# Mutating a nanobody against a pectinesterase inhibitor domain

The target is a pectinesterase inhibitor domain-containing protein from Lamiales.

Target sequence: MNAGISNATNTRKHIETLLRKSRDVKGAVHECKLSYESVIGSLNSALSEVRDDKEYLTATYDLKIASTDNIERCAKAVASGKVKDETILSGNKVVPIFGMSAYNAVDKLMH

Starting nanobody, numbered sequentially along the chain: DVQLQASGGGSVQAGGSLRLSCVASQNISYDALLGWYRQVPGSQRERVALIFLDRTQYAGSVEGRFTISRDNAKNSIYLQMNNLKPEDSAVYYCRARMGPDYWGQGTQVTVSS

This is the structural model for those sequences.
């Protein structure tokens, strides 16, 4: 779980750098910023639910949303805007892998 | 802006059954987190049952007696409550998380001895 949050945070920081350097790049990269803010929020919620509250089914929901719905916003923007930034493309592949690995681990705790 | 309408509450003697329904104003997504909660005046809302994908979770006090289910064609969430006890008396609220978090208005369940 912490590795997924770290990777998503690094991707978000990279996106923020791109937006600062190029005031002309708004559409797809901006959508990815909003997408990764949602990813980080959901991953943090899942961490708290497992560690602090033992709300495991709720945590699996948050992990699934972070890995699918929240990432899909950026993935759609990347596809339509033909974004080729390697850090964004890597984050879109790697973050769901960490998220779903954490999902499976929490699911086992419920059994 | 999804609206949840809860119904099916009422008065019943101990040992009886009730079925609660919660109808959503829009389609409930397959991957929604759905649930029923209950509240007695002066207490916090307590989780009764959750359903997410193919998983369910129940409060220990209702396990084996209550069953949560969903019917996607009817945009509905159900709680079948069997072998009711006076301790089950509360206002029951349905909840749906589909990104945003939505609550029904509540339906009163009263179980008498």
């Amino acid at each position: 779980m912490n590795a997924g949050i770290s990777n998503a945070t690094n991707t978000r920081k990279h996106i923020e750098t791109l937006l600062r350097k190029s005031r002309d790049v708004k559409g797809a990269v901006h959508e990815c910023k909003l997408s990764y803010e949602s990813v980080i929020g959901s991953l943090n919620s899942a961490l708290s639910e497992v560690r602090d509250d033992k709300e495991y089914l709720t945590a699996t929901y948050d992990l699934k949303i972070a890995s699918t719905d929240n990432i899909e916003r950026c993935a759609k923007a990347v596809a339509s805007g033909k974004v080729k930034d390697e850090t964004i493309l890597s984050g879109n592949k790697v973050v769901p892998i960490f998220g779903m690995s954490a999902y499976n681990a929490v699911d086992k705790l419920m059994h | 802006d999804v609206q949840l309408q809860a119904s099916g509450g009422g008065s019943v003697q101990a040992g009886g059954s009730l079925r609660l329904s919660c109808v959503a104003s829009q389609n409930i997504s397959y991957d929604a987190l759905l649930g029923w909660y209950r509240q007695v005046p002066g207490s916090q809302r307590e989780r009764v049952a959750l359903i997410f994908l193919d998983r369910t979770q129940y409060a220990g006090s209702v396990e084996g007696r209550f069953t949560i289910s969903r019917d996607n064609a009817k945009n509905s969430i159900y709680l079948q409550m069997n072998n009711l006890k006076p301790e089950d008396s509360a206002v029951y609220y349905c909840r749906a998380r589909m990104g945003p978090d939505y609550w029904g208005q509540g339906t009163q369940v009263t179980v008498s001895s």

All structures and outcomes here come from computation, and none from measurement.

## L33N

Does the L33N variant lose affinity for the target? Yes, a large loss is predicted against the starting design, our reference. In the binder's CDR1 loop, L33 rests against the target's T58 and Y61. With asparagine there, no reliable binding pose emerges. The two side chains are similar in size, so the likely trouble is a polar amide where a hydrophobic group used to sit.

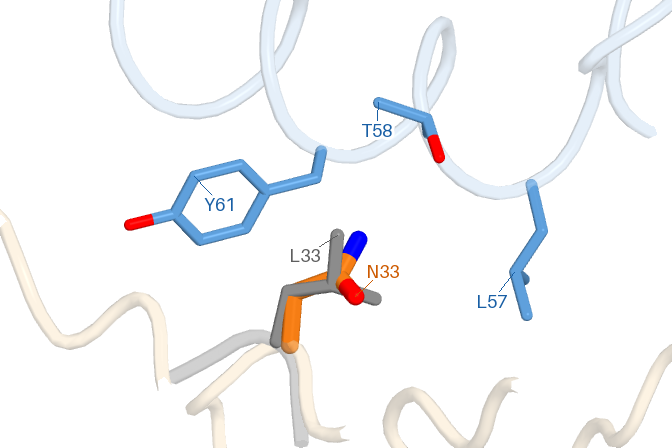
L33N beside target residues L57, T58 and Y61, with the old side chain gray, the new one orange and the target's residues blue. Throughout, dashed lines are the polar contacts of just the one model drawn; a bond that most other predictions lack is treated as absent in the text.

## L33K

Hypothetically, would L33K make this nanobody worse at binding the target or better? Far worse, by prediction, and the complex cannot be placed with confidence. Lysine has a hydrocarbon stem, but it ends in a charge that is probably costly to bury against the target's T58 and Y61.

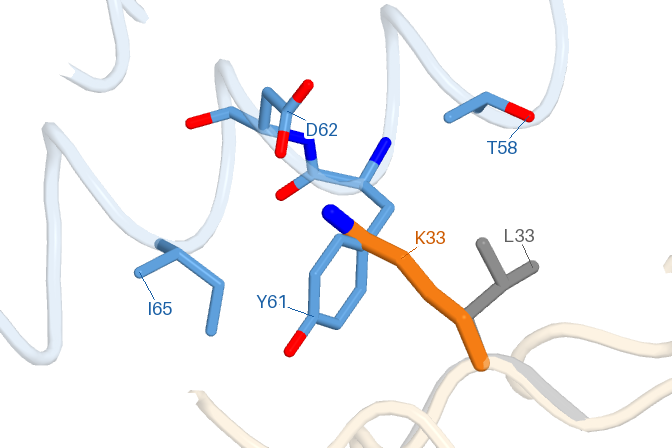
L33K, superimposed on the earlier design's pose, with target residues T58, Y61, D62 and I65.

## R55Y

How does R55Y, in CDR2, look for binding? Poor; predicted binding deteriorates sharply. The binder's R55 lies against the target's L57 and H111, hydrogen-bonds to H111 and forms a salt bridge with D107. The tyrosine variant finds no convincing pose. A neutral ring cannot replace that charge pair, which may explain much of the loss.

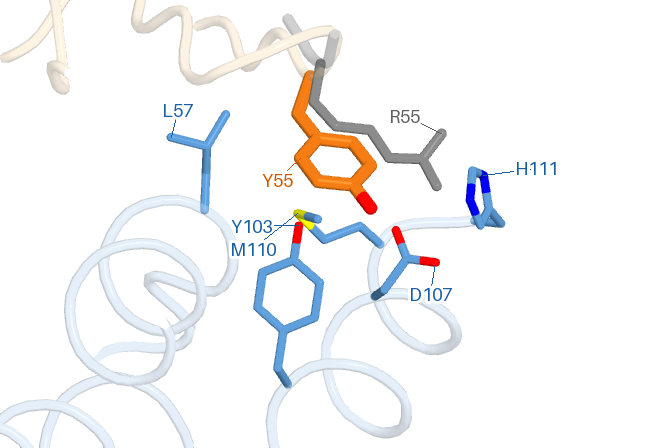
R55Y with target residues L57, Y103, D107, M110 and H111.

## R97F

Could R97F, in CDR3, weaken the interaction with the target? Yes, it is expected to weaken it. Arginine leans on the target's Y61 and pairs with its D62. Phenylalanine keeps the Y61 contact but gives up the salt bridge, apparently with nothing in return.

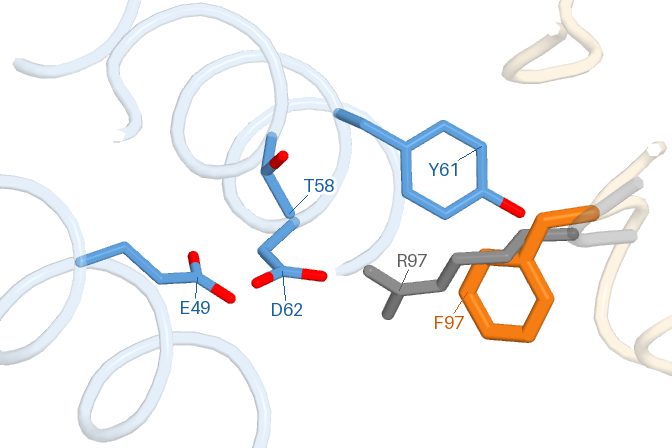
R97F with target residues E49, T58, Y61 and D62.

## M98L

After M98L, does the binder attach better than before? No, it is predicted to attach about as before. Methionine at this CDR3 position only grazes the target's Y61, and leucine does the same. One hydrophobic side chain replaces another without finding a new partner, and the reference stands.

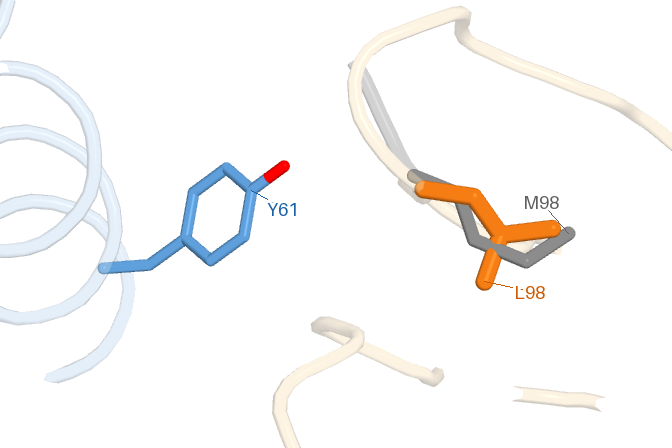
M98L with target residue Y61.

## L50M

Does the L50M variant lose affinity? No, computed affinity is roughly preserved. In CDR2, L50 sits against the target's L57, while methionine brushes both L57 and T58. Two light touches may be worth about one firmer contact. The mutation is not carried forward.

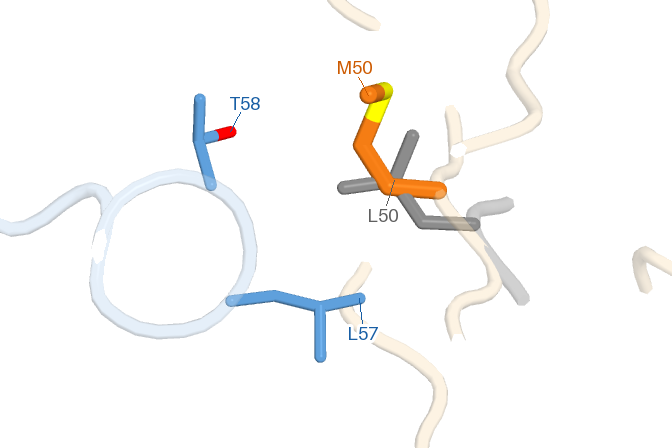
L50M with target residues L57 and T58.

## M98Y

Would M98Y make binding worse or better? Better, according to the prediction. Where methionine only skims the target's Y61, tyrosine settles against I65 and D69 and hydrogen-bonds to D69. Its ring can cover a hydrophobic side chain while its hydroxyl can donate to a carboxylate, a combination that seems to suit this stretch of helix. The M98Y variant becomes the reference.

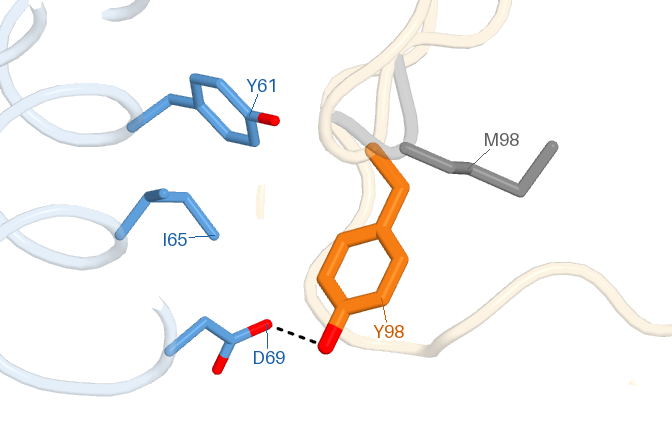
M98Y with target residues Y61, I65 and D69.

## F52L

How does F52L, in CDR2, look for binding? Unfavorable; modelled binding declines. In the reference, F52 spans the target's L57, T60, Y61 and K64, whereas leucine reaches only L57 and Y61.

The effects spread. The binder's R47 loses its salt bridge to target E55, and Y98 loses its I65 contact and D69 hydrogen bond. In exchange, binder L33 meets target L57, and binder Y37 and Q57 hydrogen-bond to target E55 and the K54 backbone, respectively. The smaller side chain seems to let the nanobody shift into a poorer fit.

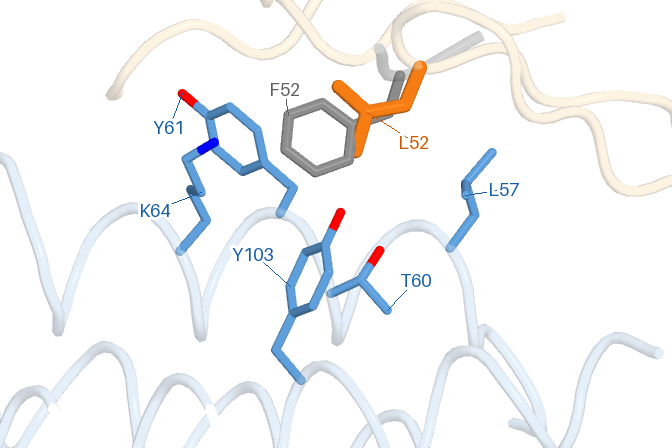
F52L with target residues L57, T60, Y61, K64 and Y103.

## D31H

Could D31H, in CDR1, weaken the interaction? Unlikely; it is predicted to strengthen it. The binder's D31 forms a salt bridge with the target's K64, but also holds its negative charge close to the target's D69. Histidine lies against K64 and hydrogen-bonds to D69.

Turning a repulsion into a hydrogen bond plausibly outweighs losing both the salt bridge and a hydrogen bond from binder Q57 to the backbone of target L57. The reference now carries D31H and M98Y.

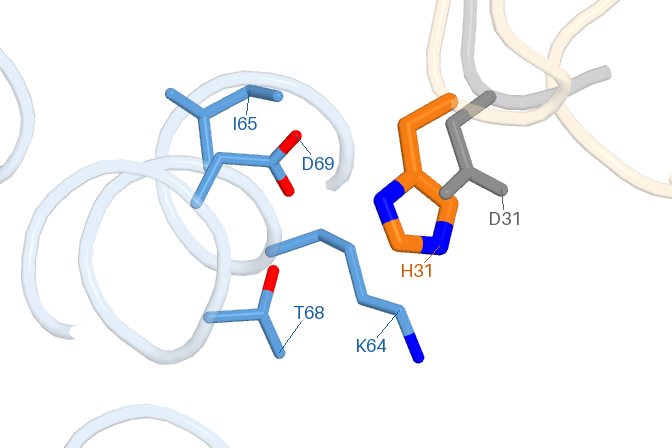
D31H with target residues K64, I65, T68 and D69.

## Y98R

Can you say whether the binder attaches better after Y98R? It is predicted to attach less well. Arginine makes a salt bridge with the target's D69 but lacks tyrosine's packing against I65 and D69. The binder's H31 also loses its hold on K64 and D69, perhaps because arginine competes for the same carboxylate. A new contact between binder R55 and target M110 does not make up the difference.

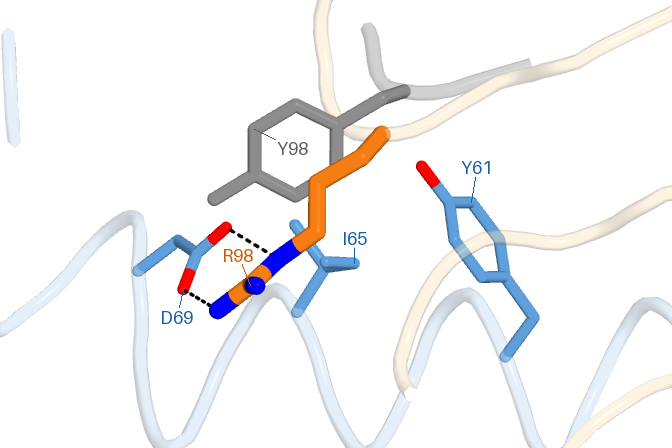
Y98R with target residues Y61, I65 and D69.

## L33N alongside D31H and M98Y

Does L33N cost affinity in the present reference? Yes, predicted affinity falls steeply. This time there is a pose to inspect, in which asparagine keeps the target's Y61 but loses T58. Binder R55 trades target L57 for M110, while binder R97 gains a backbone hydrogen bond to Y61 and a salt bridge with D62. Neither these gains nor the two retained mutations seem able to stand in for leucine's hydrophobic fit.

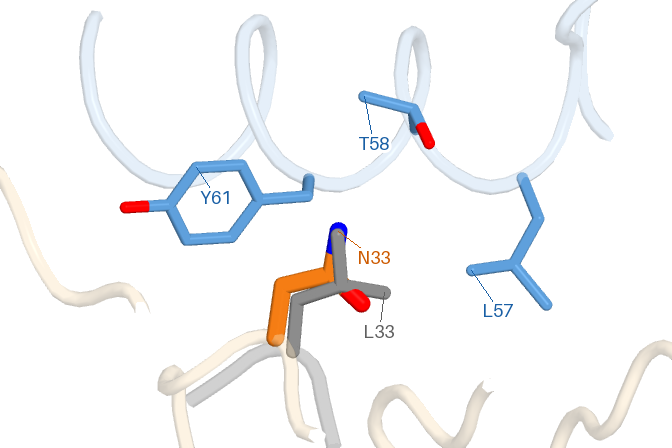
L33N with target residues L57, T58 and Y61.

## F52L alongside D31H and M98Y

With H31 now in the binder, would F52L make binding worse or better? Much worse, in the model. Without the ring that covers the target's L57, T60, Y61 and K64, no dependable pose is found. Leucine falls short in both backgrounds, suggesting that this site needs a broad, flat surface as well as hydrophobicity.

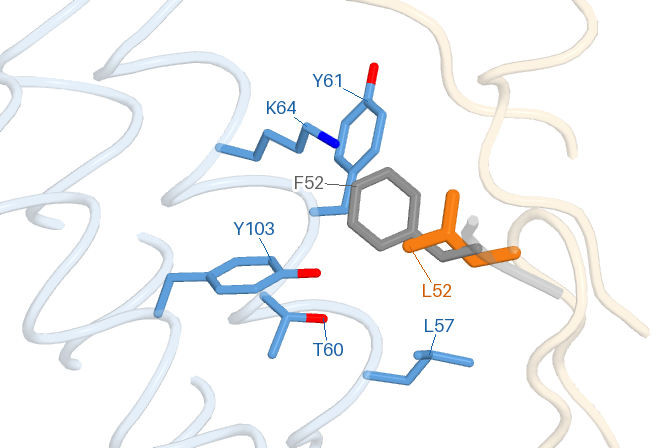
F52L with target residues L57, T60, Y61, K64 and Y103.

## Q57L

How does Q57L, in the binder's CDR2, look for binding? Unremarkable, with predicted binding about unchanged. Glutamine rests on the target's L57, which happens to share its number. The new leucine makes only glancing contact there, while binder R55 picks up target M110. Added hydrophobicity probably earns little without close packing, and the reference keeps Q57.

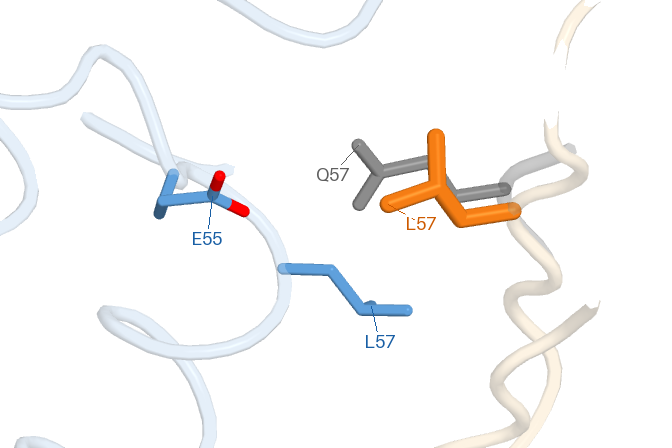
The binder's Q57L with target residues E55 and L57.

## Y98I

Could Y98I weaken the interaction? Yes, the prediction is that it does. Isoleucine just skims the target's Y61, giving up the packing against I65 and D69 and the hydrogen bond to D69. It appears too short to reach them, and its side chain has no donor. The variant falls behind even though binder R97 gains a salt bridge with target D62.

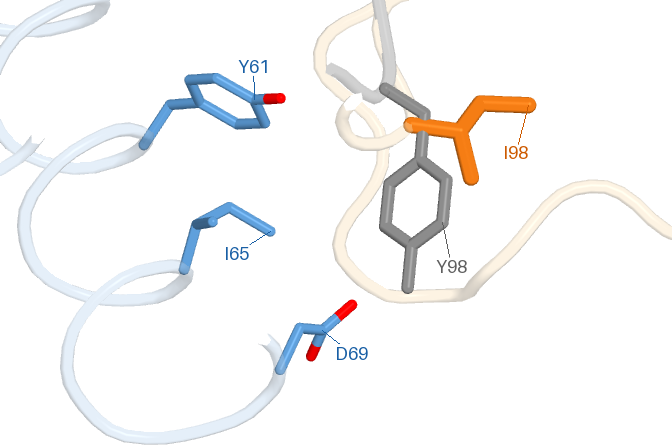
Y98I with target residues Y61, I65 and D69.

## Y98M

Does the binder attach better after Y98M restores the starting residue? No, it is expected to attach less well. Methionine returns to its faint contact with the target's Y61 and engages neither I65 nor D69. Binder R97 gains a backbone hydrogen bond to Y61 and a salt bridge with D62, without closing the gap. Tyrosine therefore seems to earn its place with or without H31.

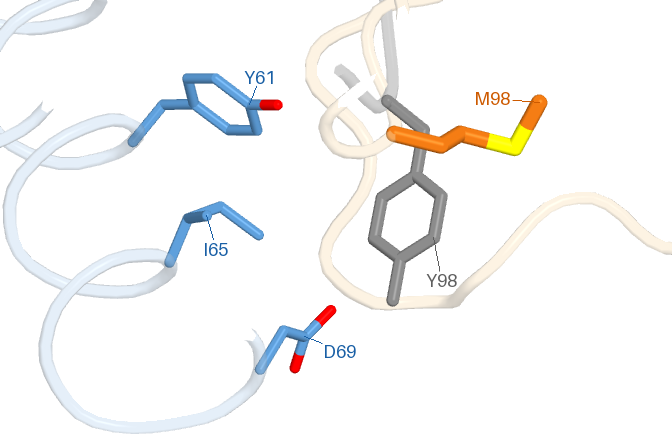
Y98M with target residues Y61, I65 and D69.

## F52Y

Does the F52Y variant lose affinity for the target? Yes, some computed affinity is clearly lost. Tyrosine keeps the contacts with the target's L57, T60 and Y61 but loses K64, and binder H31 parts from both K64 and D69. The only addition is a hydroxyl, which may disturb the arrangement around K64.

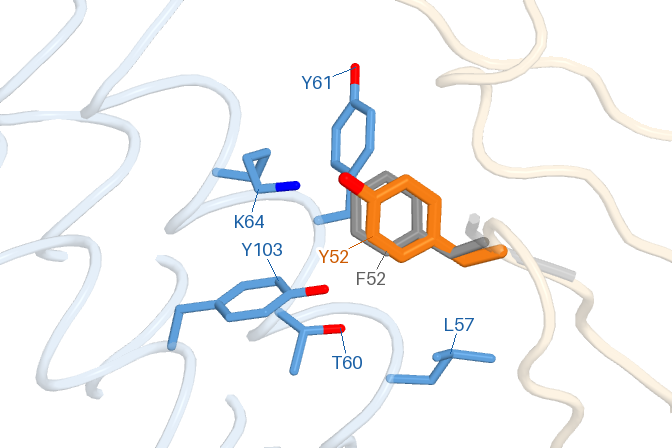
F52Y with target residues L57, T60, Y61, K64 and Y103.

## L33G

Would L33G make the nanobody worse at binding or better? The prediction is far worse, with no trustworthy pose. Glycine removes the side chain that meets the target's T58 and Y61 and may also loosen the backbone. Together with asparagine and lysine, it points to a need for hydrophobic bulk here.

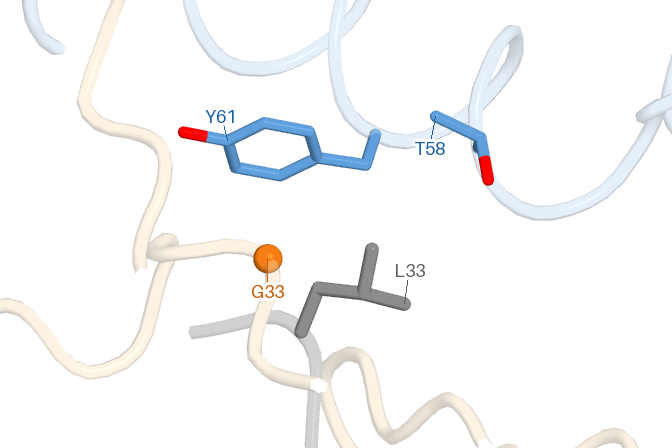
L33G with target residues T58 and Y61.

## D31H and M98Y together

The best design overall carries D31H and M98Y. It is predicted to bind far better than the starting nanobody, with moderate confidence in the modelled interface.

Final sequence: DVQLQASGGGSVQAGGSLRLSCVASQNISYHALLGWYRQVPGSQRERVALIFLDRTQYAGSVEGRFTISRDNAKNSIYLQMNNLKPEDSAVYYCRARYGPDYWGQGTQVTVSS

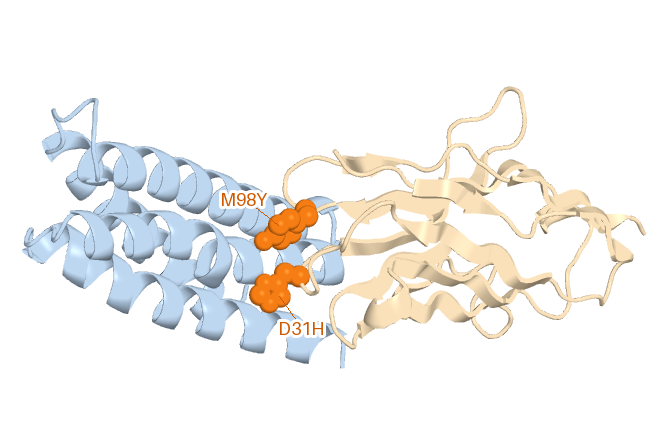
The whole final complex, with the target pale blue, the binder pale orange and the mutated side chains H31 and Y98 as orange spheres.

So what does this target want from a binder? The predictions favor a hydrophobic center over the target's L57, T58, T60 and Y61, supplied by leucine at binder position 33 and phenylalanine at 52. Further along that helix, they favor rings that both pack and hydrogen-bond: histidine at 31 against target K64 and tyrosine at 98 against target I65, each bonded to D69.

They also favor arginine at binder position 55, paired with target D107, and arginine over phenylalanine at 97, although the final model shows R97 against target Y61 without the D62 salt bridge. Binder positions 50 and 57 tolerate the mutations tried. The framework R47 salt bridge to target E55 and the G99 backbone hydrogen bond to target Y61 are present but untested.

The predictions argue against a polar, charged or missing side chain at 33, a smaller or hydroxyl-bearing one at 52, and a negative charge beside the target's D69. They also argue against trading Y98 for an aliphatic side chain, or even for an arginine that offers a salt bridge.